The target is a bacterial Dabb family protein.

Target sequence: MLSHIVLFWLKPELTETEVQAFREGLEALKTIPTTRGVYIGTPAPTAPRPVIDTSYSIGITVLFDSIADHDAYQVHPAHQGFLKRFGNCWSKVLIYDFM

Starting nanobody (VHH) sequence: QVQLQESGGGLVQAGGSLRLSCAASGYGFSEYNMAWYRQAPGKEREFVAAITRSGTTMYADSVKGRFTISRDNAKNTVYLQMNSLKPEDTAVYYCAAYYVTERRYYDYWGQGTQVTVSS

Folding the sequences together gives this model.
């Protein structure tokens, strides 16, 4: 099981409509059949602690059975379409892959 | 930045074969995921095949078992071997490269090569 964690810092000049479109674009990634699960959200209201980073705008967790399934997801046309449409919306992205 | 140039298109009889090449110039070819798309007259551009920088492949259902994508990082080239061609495969074929940084997404497209399959 591969955990693919992506945290986006969206550009501050994005309008509310553009932010909503970005969120909907992430939801569309749920259609990619090589994923075991896709979870999208914003910083959670858990009790604050210094070790908790809440500076990102929106995050996505994608679970895969294998690295091969992750690689297939990365080149899937829905994923490429997301990147084409929204790849200029963030000022920073961080990815954590662990298994 | 990368520039892409497709070649190998042409006219072929149904059931025939063609091999398309996509030569890349510039730095970092080994870091790019590569894809082939096609566009028939009056239709939207559609996905054909992709290959990751690590060599994992994906195909559209309409071409599985007939087309093979491959890459040669030493030559900065991606290939599409097209076998058992059908009139429905007639299109302009485009090579694409894409790359994500922490700051943005980049994509690069070739000018396309015409494939015409006569019945």

The structures and binding effects described here may be plausible, but all are computed predictions rather than measurements.

## Variant 1: Tyr105Leu

Tyr105Leu, in the binder's CDR3 (numbering runs sequentially along each chain), ranks worse than the starting design. The tyrosine lies against the target's Leu83, Lys84 and Gly87, and its backbone hydrogen-bonds to that of Gly87. With leucine, the binder cannot be placed reliably, so its new contacts are unknown. A broad ring may cover this junction of helix and loop better than a branched side chain. The starting design remains the running best.

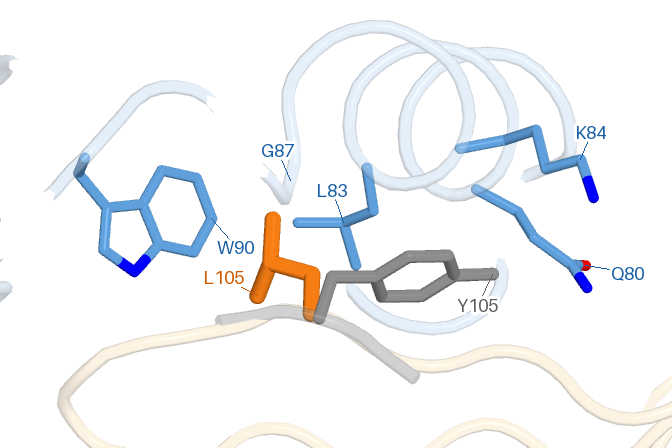
Tyr105Leu overlaid on the earlier design's pose, with the old side chain in gray, the new one in orange and target residues Gln80, Leu83, Lys84, Gly87 and Trp90 in blue. Each close-up shows one of several predicted models, with close polar atoms joined by dashes; a bond that most other predictions lack is treated as absent in the text.

## Variant 2: Tyr98Phe

Tyr98Phe, also in CDR3, ranks better. The tyrosine rests on the target's helical residues Val75 and Gln80. Phenylalanine keeps the Gln80 contact, and the binder's Tyr105 gains a hydrogen bond to that same glutamine. Since only a hydroxyl is removed, the ring is probably the useful part, and losing the hydroxyl may leave Gln80 freer to pair with Tyr105. This variant becomes the running best.

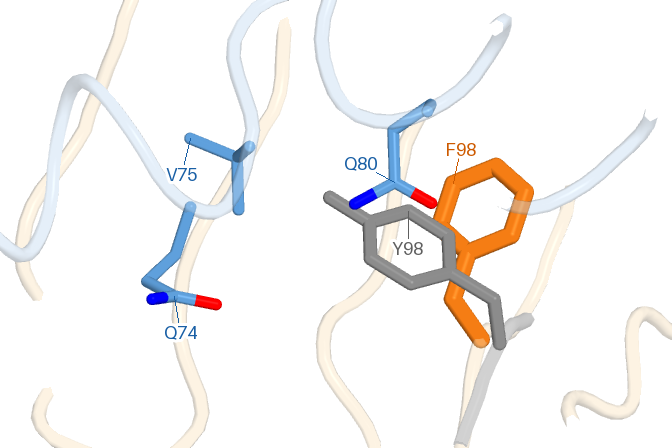
Tyr98Phe beside target residues Gln74, Val75 and Gln80.

## Variant 3: Met58Phe

In CDR2, Met58Phe is predicted to be severely damaging. Methionine fits against the target's Ala72, Val75 and His76, whereas the phenylalanine variant yields no trustworthy binding geometry. Both residues are hydrophobic, so shape is the likelier problem: a flexible chain can follow a surface that a rigid ring cannot.

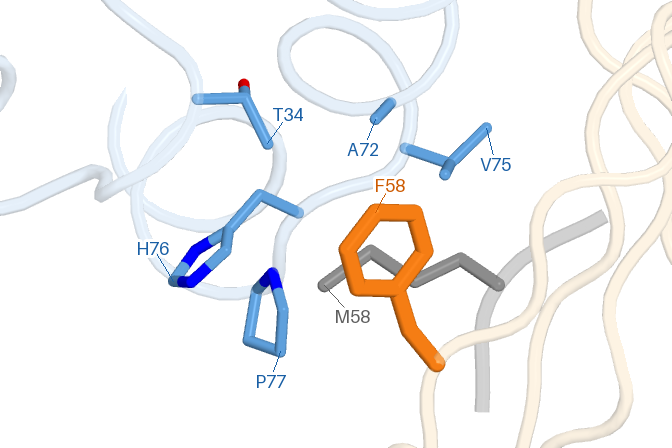
Met58Phe with target residues Ala72, Val75, His76 and Pro77.

## Variant 4: Asn33Phe

The predicted effect of Asn33Phe, in CDR1, is strongly negative. Asparagine sits against the target's Val75, and after the mutation the arrangement of the complex is uncertain. A hydrophobic partner for valine sounds reasonable, but the binder's Ala50, Thr52 and Met58 already gather around it, perhaps leaving no room for a ring.

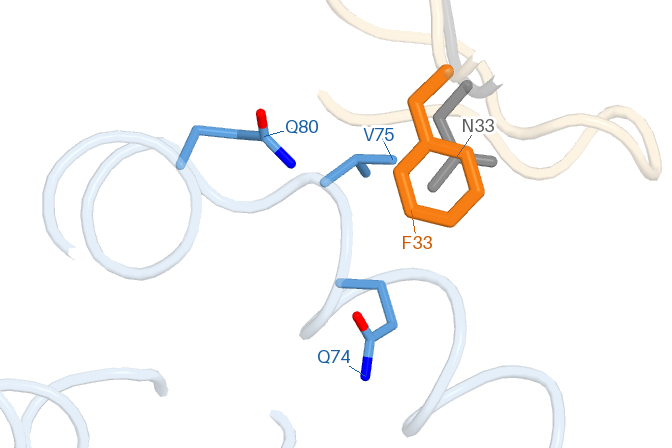
Asn33Phe near target residues Gln74, Val75 and Gln80.

## Variant 5: Arg104Tyr

Arg104Tyr, in CDR3, ranks far worse than the running best. The arginine only grazes the target's loop residues Gly87, Asn88 and Trp90, yet with tyrosine no dependable pose emerges. Such light contacts do not explain so large a drop. The arginine's charge or its influence on the shape of CDR3 may matter.

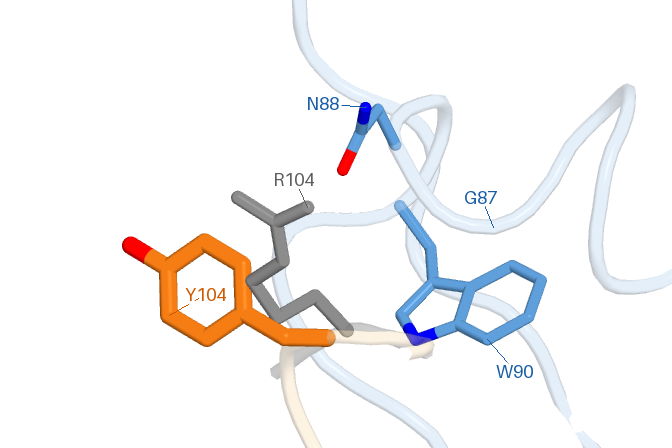
Arg104Tyr alongside target residues Gly87, Asn88 and Trp90.

## Variant 6: Asn33Val

Back in CDR1, Asn33Val is computed to be highly unfavorable. Where asparagine meets the target's Val75, the valine variant cannot be positioned with confidence. Valine is close to asparagine in size, so bulk alone cannot account for both substitutions here. Each removes the polar amide, which suggests that this group matters, possibly by supporting the binder's own loops.

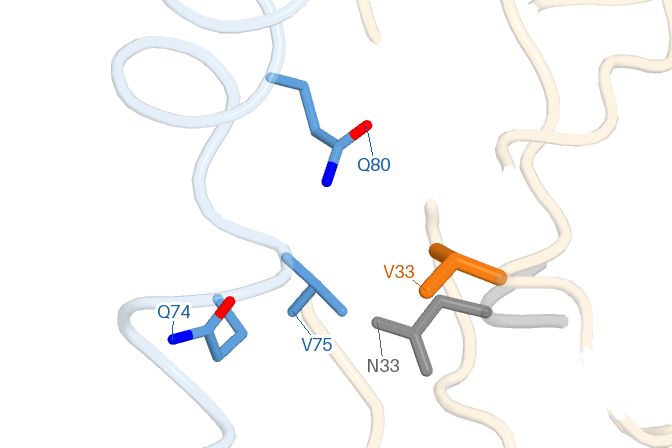
Asn33Val with target residues Gln74, Val75 and Gln80.

## Variant 7: Asp107Gln

Asp107Gln, near the end of CDR3, has a large negative predicted effect. Aspartate lies against the target's Lys84 and forms a salt bridge with it, while the glutamine variant has no well-defined placement. Glutamine can still make hydrogen bonds, but it is longer and neutral. The simplest inference is that this helical lysine needs a negative charge opposite it.

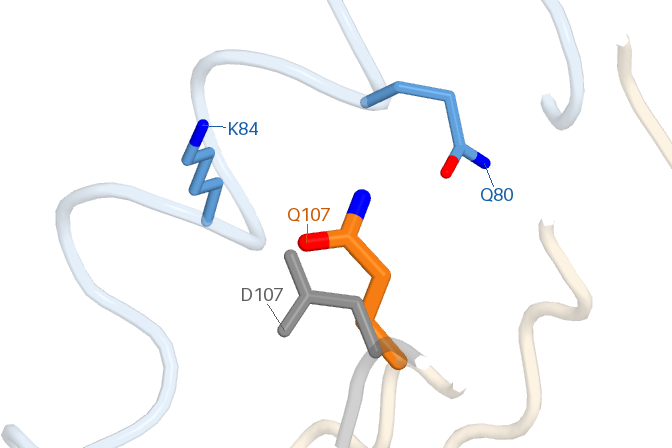
Asp107Gln next to target residues Gln80 and Lys84.

## Variant 8: Thr52Tyr

With Thr52Tyr in CDR2, the design ranks much worse. Threonine nestles against the target's Asp71 and Val75, about a helical turn apart, and the tyrosine variant gives no reliable complex to inspect. CDR2 approaches the helix closely here, so a large ring may hold the two surfaces apart.

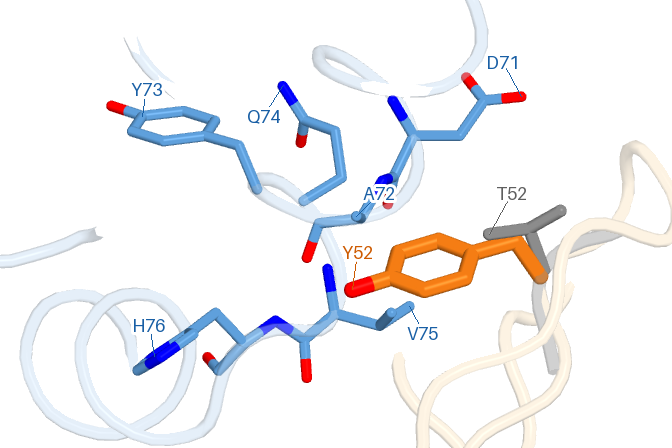
Thr52Tyr superimposed on the earlier design's pose, with target residues Asp71 through His76.

## Variant 9: Glu102Phe

The CDR3 mutation Glu102Phe is predicted to be very damaging. Glutamate lies along the target's Lys92, makes a backbone hydrogen bond to Trp90 and pairs backbone to backbone with the strand residue Val93. With phenylalanine the binding mode is unresolved. Backbone bonds could in principle survive the swap, so the side chain probably matters too, with an acid suiting the nearby lysine better than a nonpolar ring does.

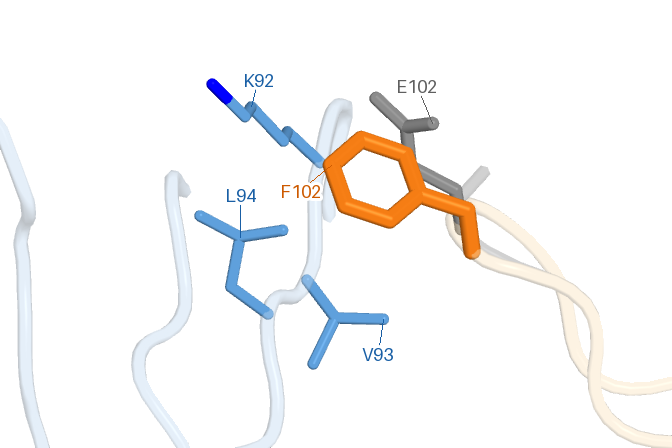
Glu102Phe laid over the earlier design's pose, with target residues Lys92, Val93 and Leu94.

## Variant 10: Tyr99Ile

Tyr99Ile, in CDR3, is predicted to be advantageous. Neither residue keeps a consistent contact with the target, but the binder's neighboring Val100 now presses against the target's Trp90, a contact also seen in the starting design. The benefit therefore looks indirect: a beta-branched isoleucine may favor a loop conformation that presents Val100 well. The running best now carries Tyr98Phe/Tyr99Ile.

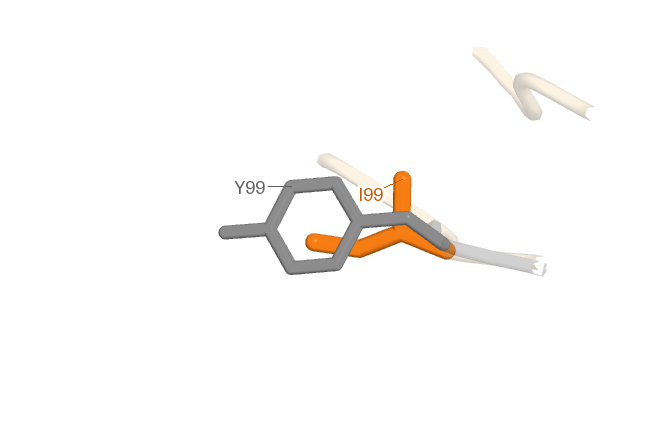
Tyr99Ile, with no target residue near enough to be drawn.

## Variant 11: Thr56Lys

Thr56Lys, in CDR2, is computed to be strongly unfavorable. Threonine both touches and hydrogen-bonds to the target's Asp71. Lysine still touches it but loses the bond, and the binder also loses Ser54's hydrogen bond and Thr52's packing with that aspartate. An opposite charge is no automatic gain. Asp71 seems better served by short hydrogen-bond donors, whose arrangement a long lysine may disturb.

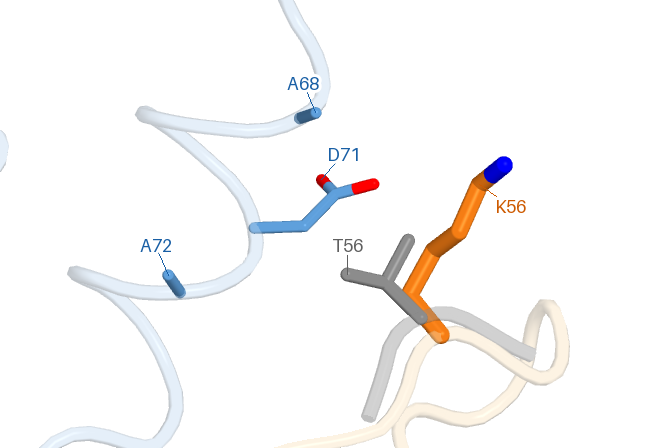
Thr56Lys beside target residues Ala68, Asp71 and Ala72.

## Variant 12: Arg104Gly

Arg104Gly ranks worse than the running best. Glycine stays in faint contact with the target's Gly87 and Trp90 but no longer reaches Asn88. Elsewhere, the binder's Val100 loses its packing against Trp90, and its Met58 shifts from the target's Pro77 to Ala72. Glycine's extra backbone freedom may loosen CDR3, which would fit the change at Val100.

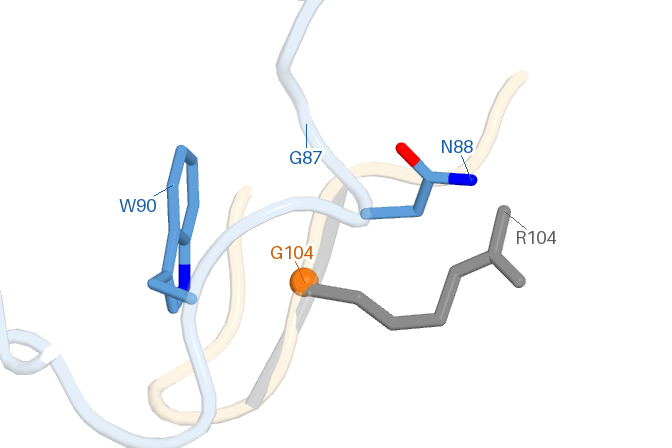
Arg104Gly with target residues Gly87, Asn88 and Trp90.

## Variant 13: Ser54Asn

In CDR2, Ser54Asn is predicted to be tolerated, ranking about level with the running best. Asparagine preserves serine's hydrogen bond to the target's Asp71, so either small donor seems to serve. The binder's Met58 trades the target's Pro77 for Ala72, and its Asp107 loses packing against the target's Lys84, with no evident net effect. The mutation is not carried forward.

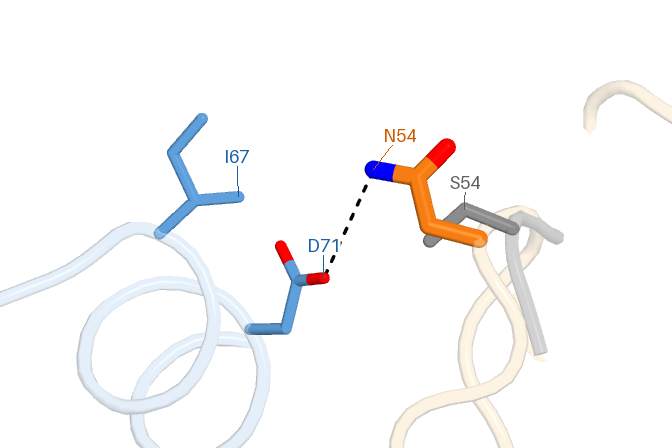
Ser54Asn near target residues Ile67 and Asp71.

## Variant 14: Met58Asp

For Met58Asp, the predicted effect is negative. In the running best, methionine spans the target's Val75, His76 and Pro77, whereas aspartate only skims Ala72, Val75 and His76. A short, charged side chain is probably a poor cover for this largely nonpolar patch. Together with the phenylalanine result, this suggests a need for hydrophobic reach combined with flexibility.

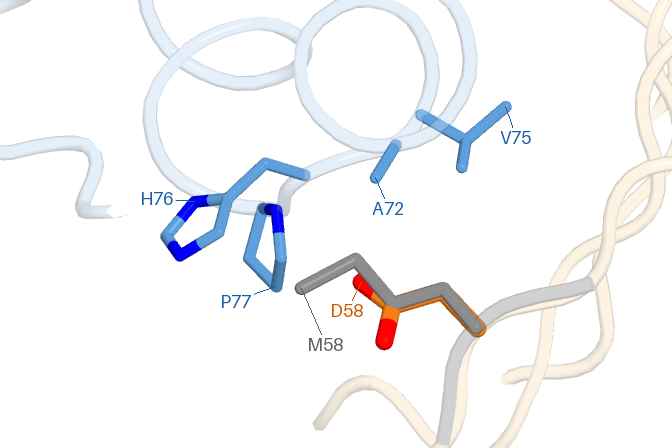
Met58Asp alongside target residues Ala72, Val75, His76 and Pro77.

## Variant 15: Arg104Asn

Arg104Asn is computed to be unfavorable. Like glycine, asparagine brushes the target's Gly87 and Trp90 but misses Asn88. It does not share glycine's flexibility, so a looser backbone cannot be the whole story. Since tyrosine, glycine and asparagine all rank below arginine, its long, flexible chain or positive charge probably contributes, though the contacts cannot say which.

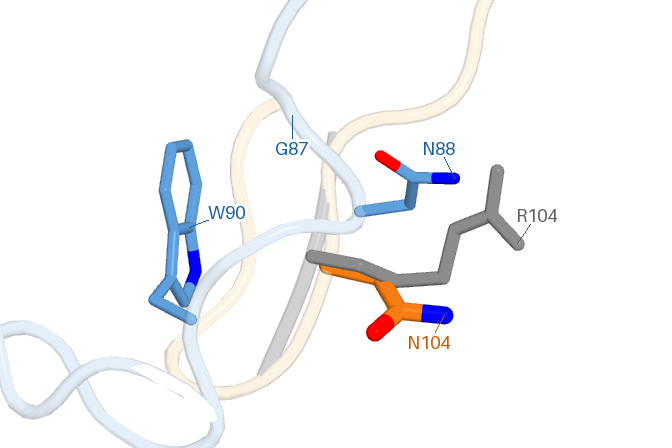
Arg104Asn next to target residues Gly87, Asn88 and Trp90.

## Variant 16: Phe98Gln

Phe98Gln, in CDR3, ranks far worse. Glutamine replaces the ring's packing against the target's Gln80 with a hydrogen bond, and the binder shifts its position. Its Thr56 loses the bond to the target's Asp71, its Met58 leaves the target's Val75 and Pro77 while gaining Ala72, and its Tyr105 settles against Gln80. The ring may help set the orientation of the whole binder, a role that a new hydrogen bond does not appear to fill.

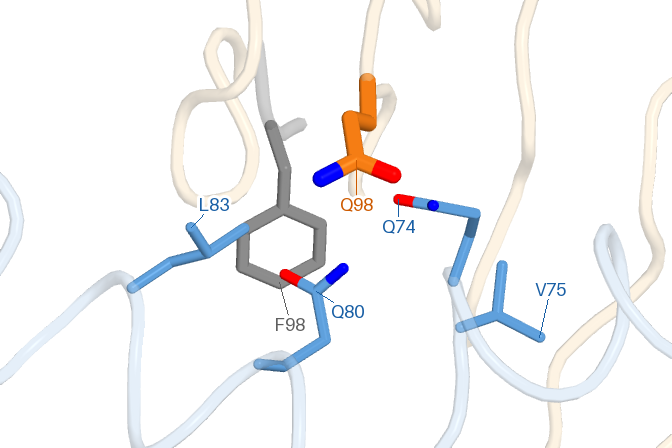
Phe98Gln with target residues Gln74, Val75, Gln80 and Leu83.

## Variant 17: Thr52Ala

Thr52Ala, in CDR2, is computed to be favorable. Alanine makes only glancing contact with the target's Asp71 and Val75, where threonine sits snugly. However, the binder's Thr56 and Met58 both gain packing against the target's Ala72, while Met58 gives up Pro77. A smaller residue may let CDR2 seat better on the helix, consistent with the steep penalty for tyrosine. This variant becomes the running best.

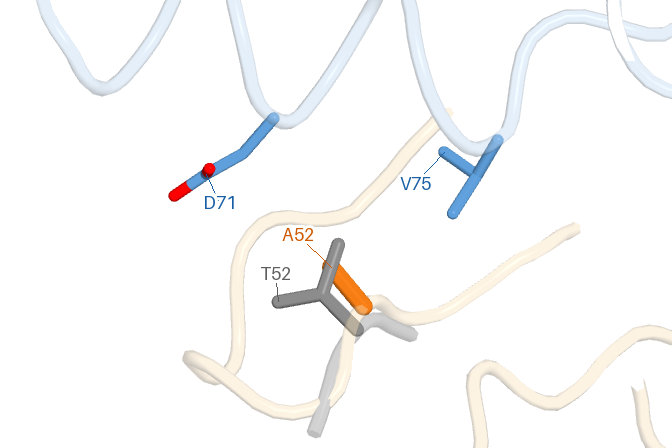
Thr52Ala beside target residues Asp71 and Val75.

## The overall best and what the target favors

The best design is Thr52Ala/Tyr98Phe/Tyr99Ile. It ranks far better than the start, and its interface is predicted with moderate confidence.

Final sequence: QVQLQESGGGLVQAGGSLRLSCAASGYGFSEYNMAWYRQAPGKEREFVAAIARSGTTMYADSVKGRFTISRDNAKNTVYLQMNSLKPEDTAVYYCAAFIVTERRYYDYWGQGTQVTVSS

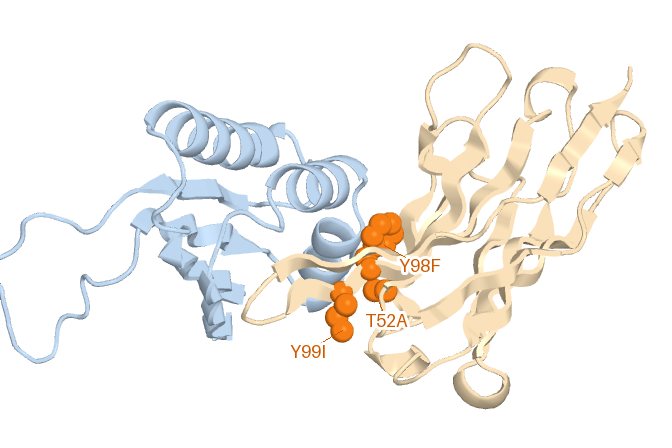
The whole final complex, with the target in pale blue, the binder in pale orange and the side chains changed by Thr52Ala/Tyr98Phe/Tyr99Ile as orange spheres.

Along the target's stretch from Asp71 to Pro77, the predictions favor a close fit without added bulk. Asp71 is best met by short hydrogen-bond donors, serine or asparagine at binder position 54 and threonine at 56, with a small alanine at 52. The binder's flexible Met58 covers the target's Ala72 and His76, and its polar Asn33 meets Val75. Its Ala50 and framework Phe47 touch the target's Val75 and Pro77 respectively, though no variant tests them.

From the target's Gln80 to Val93, CDR3 carries the interface. The predictions favor phenylalanine at binder position 98 against Gln80, tyrosine at 105 across the junction of helix and loop, and acids at 107 and 102 facing Lys84 and Lys92. The binder's Val100 covers the target's Leu83 and Trp90, while backbone hydrogen bonds tie the loop to the target's Gly87 and Val93. Less direct positions count too: isoleucine is preferred to tyrosine at 99, and arginine is preferred at 104, where it rests against the target's Asn88 in the final design.

The predictions disfavor aromatic rings at binder positions 33, 52, 58, 102 and 104, as well as valine at 33, lysine at 56 and aspartate at 58. They also argue against shortening Arg104, neutralizing Asp107 or giving up the rings at 98 and 105.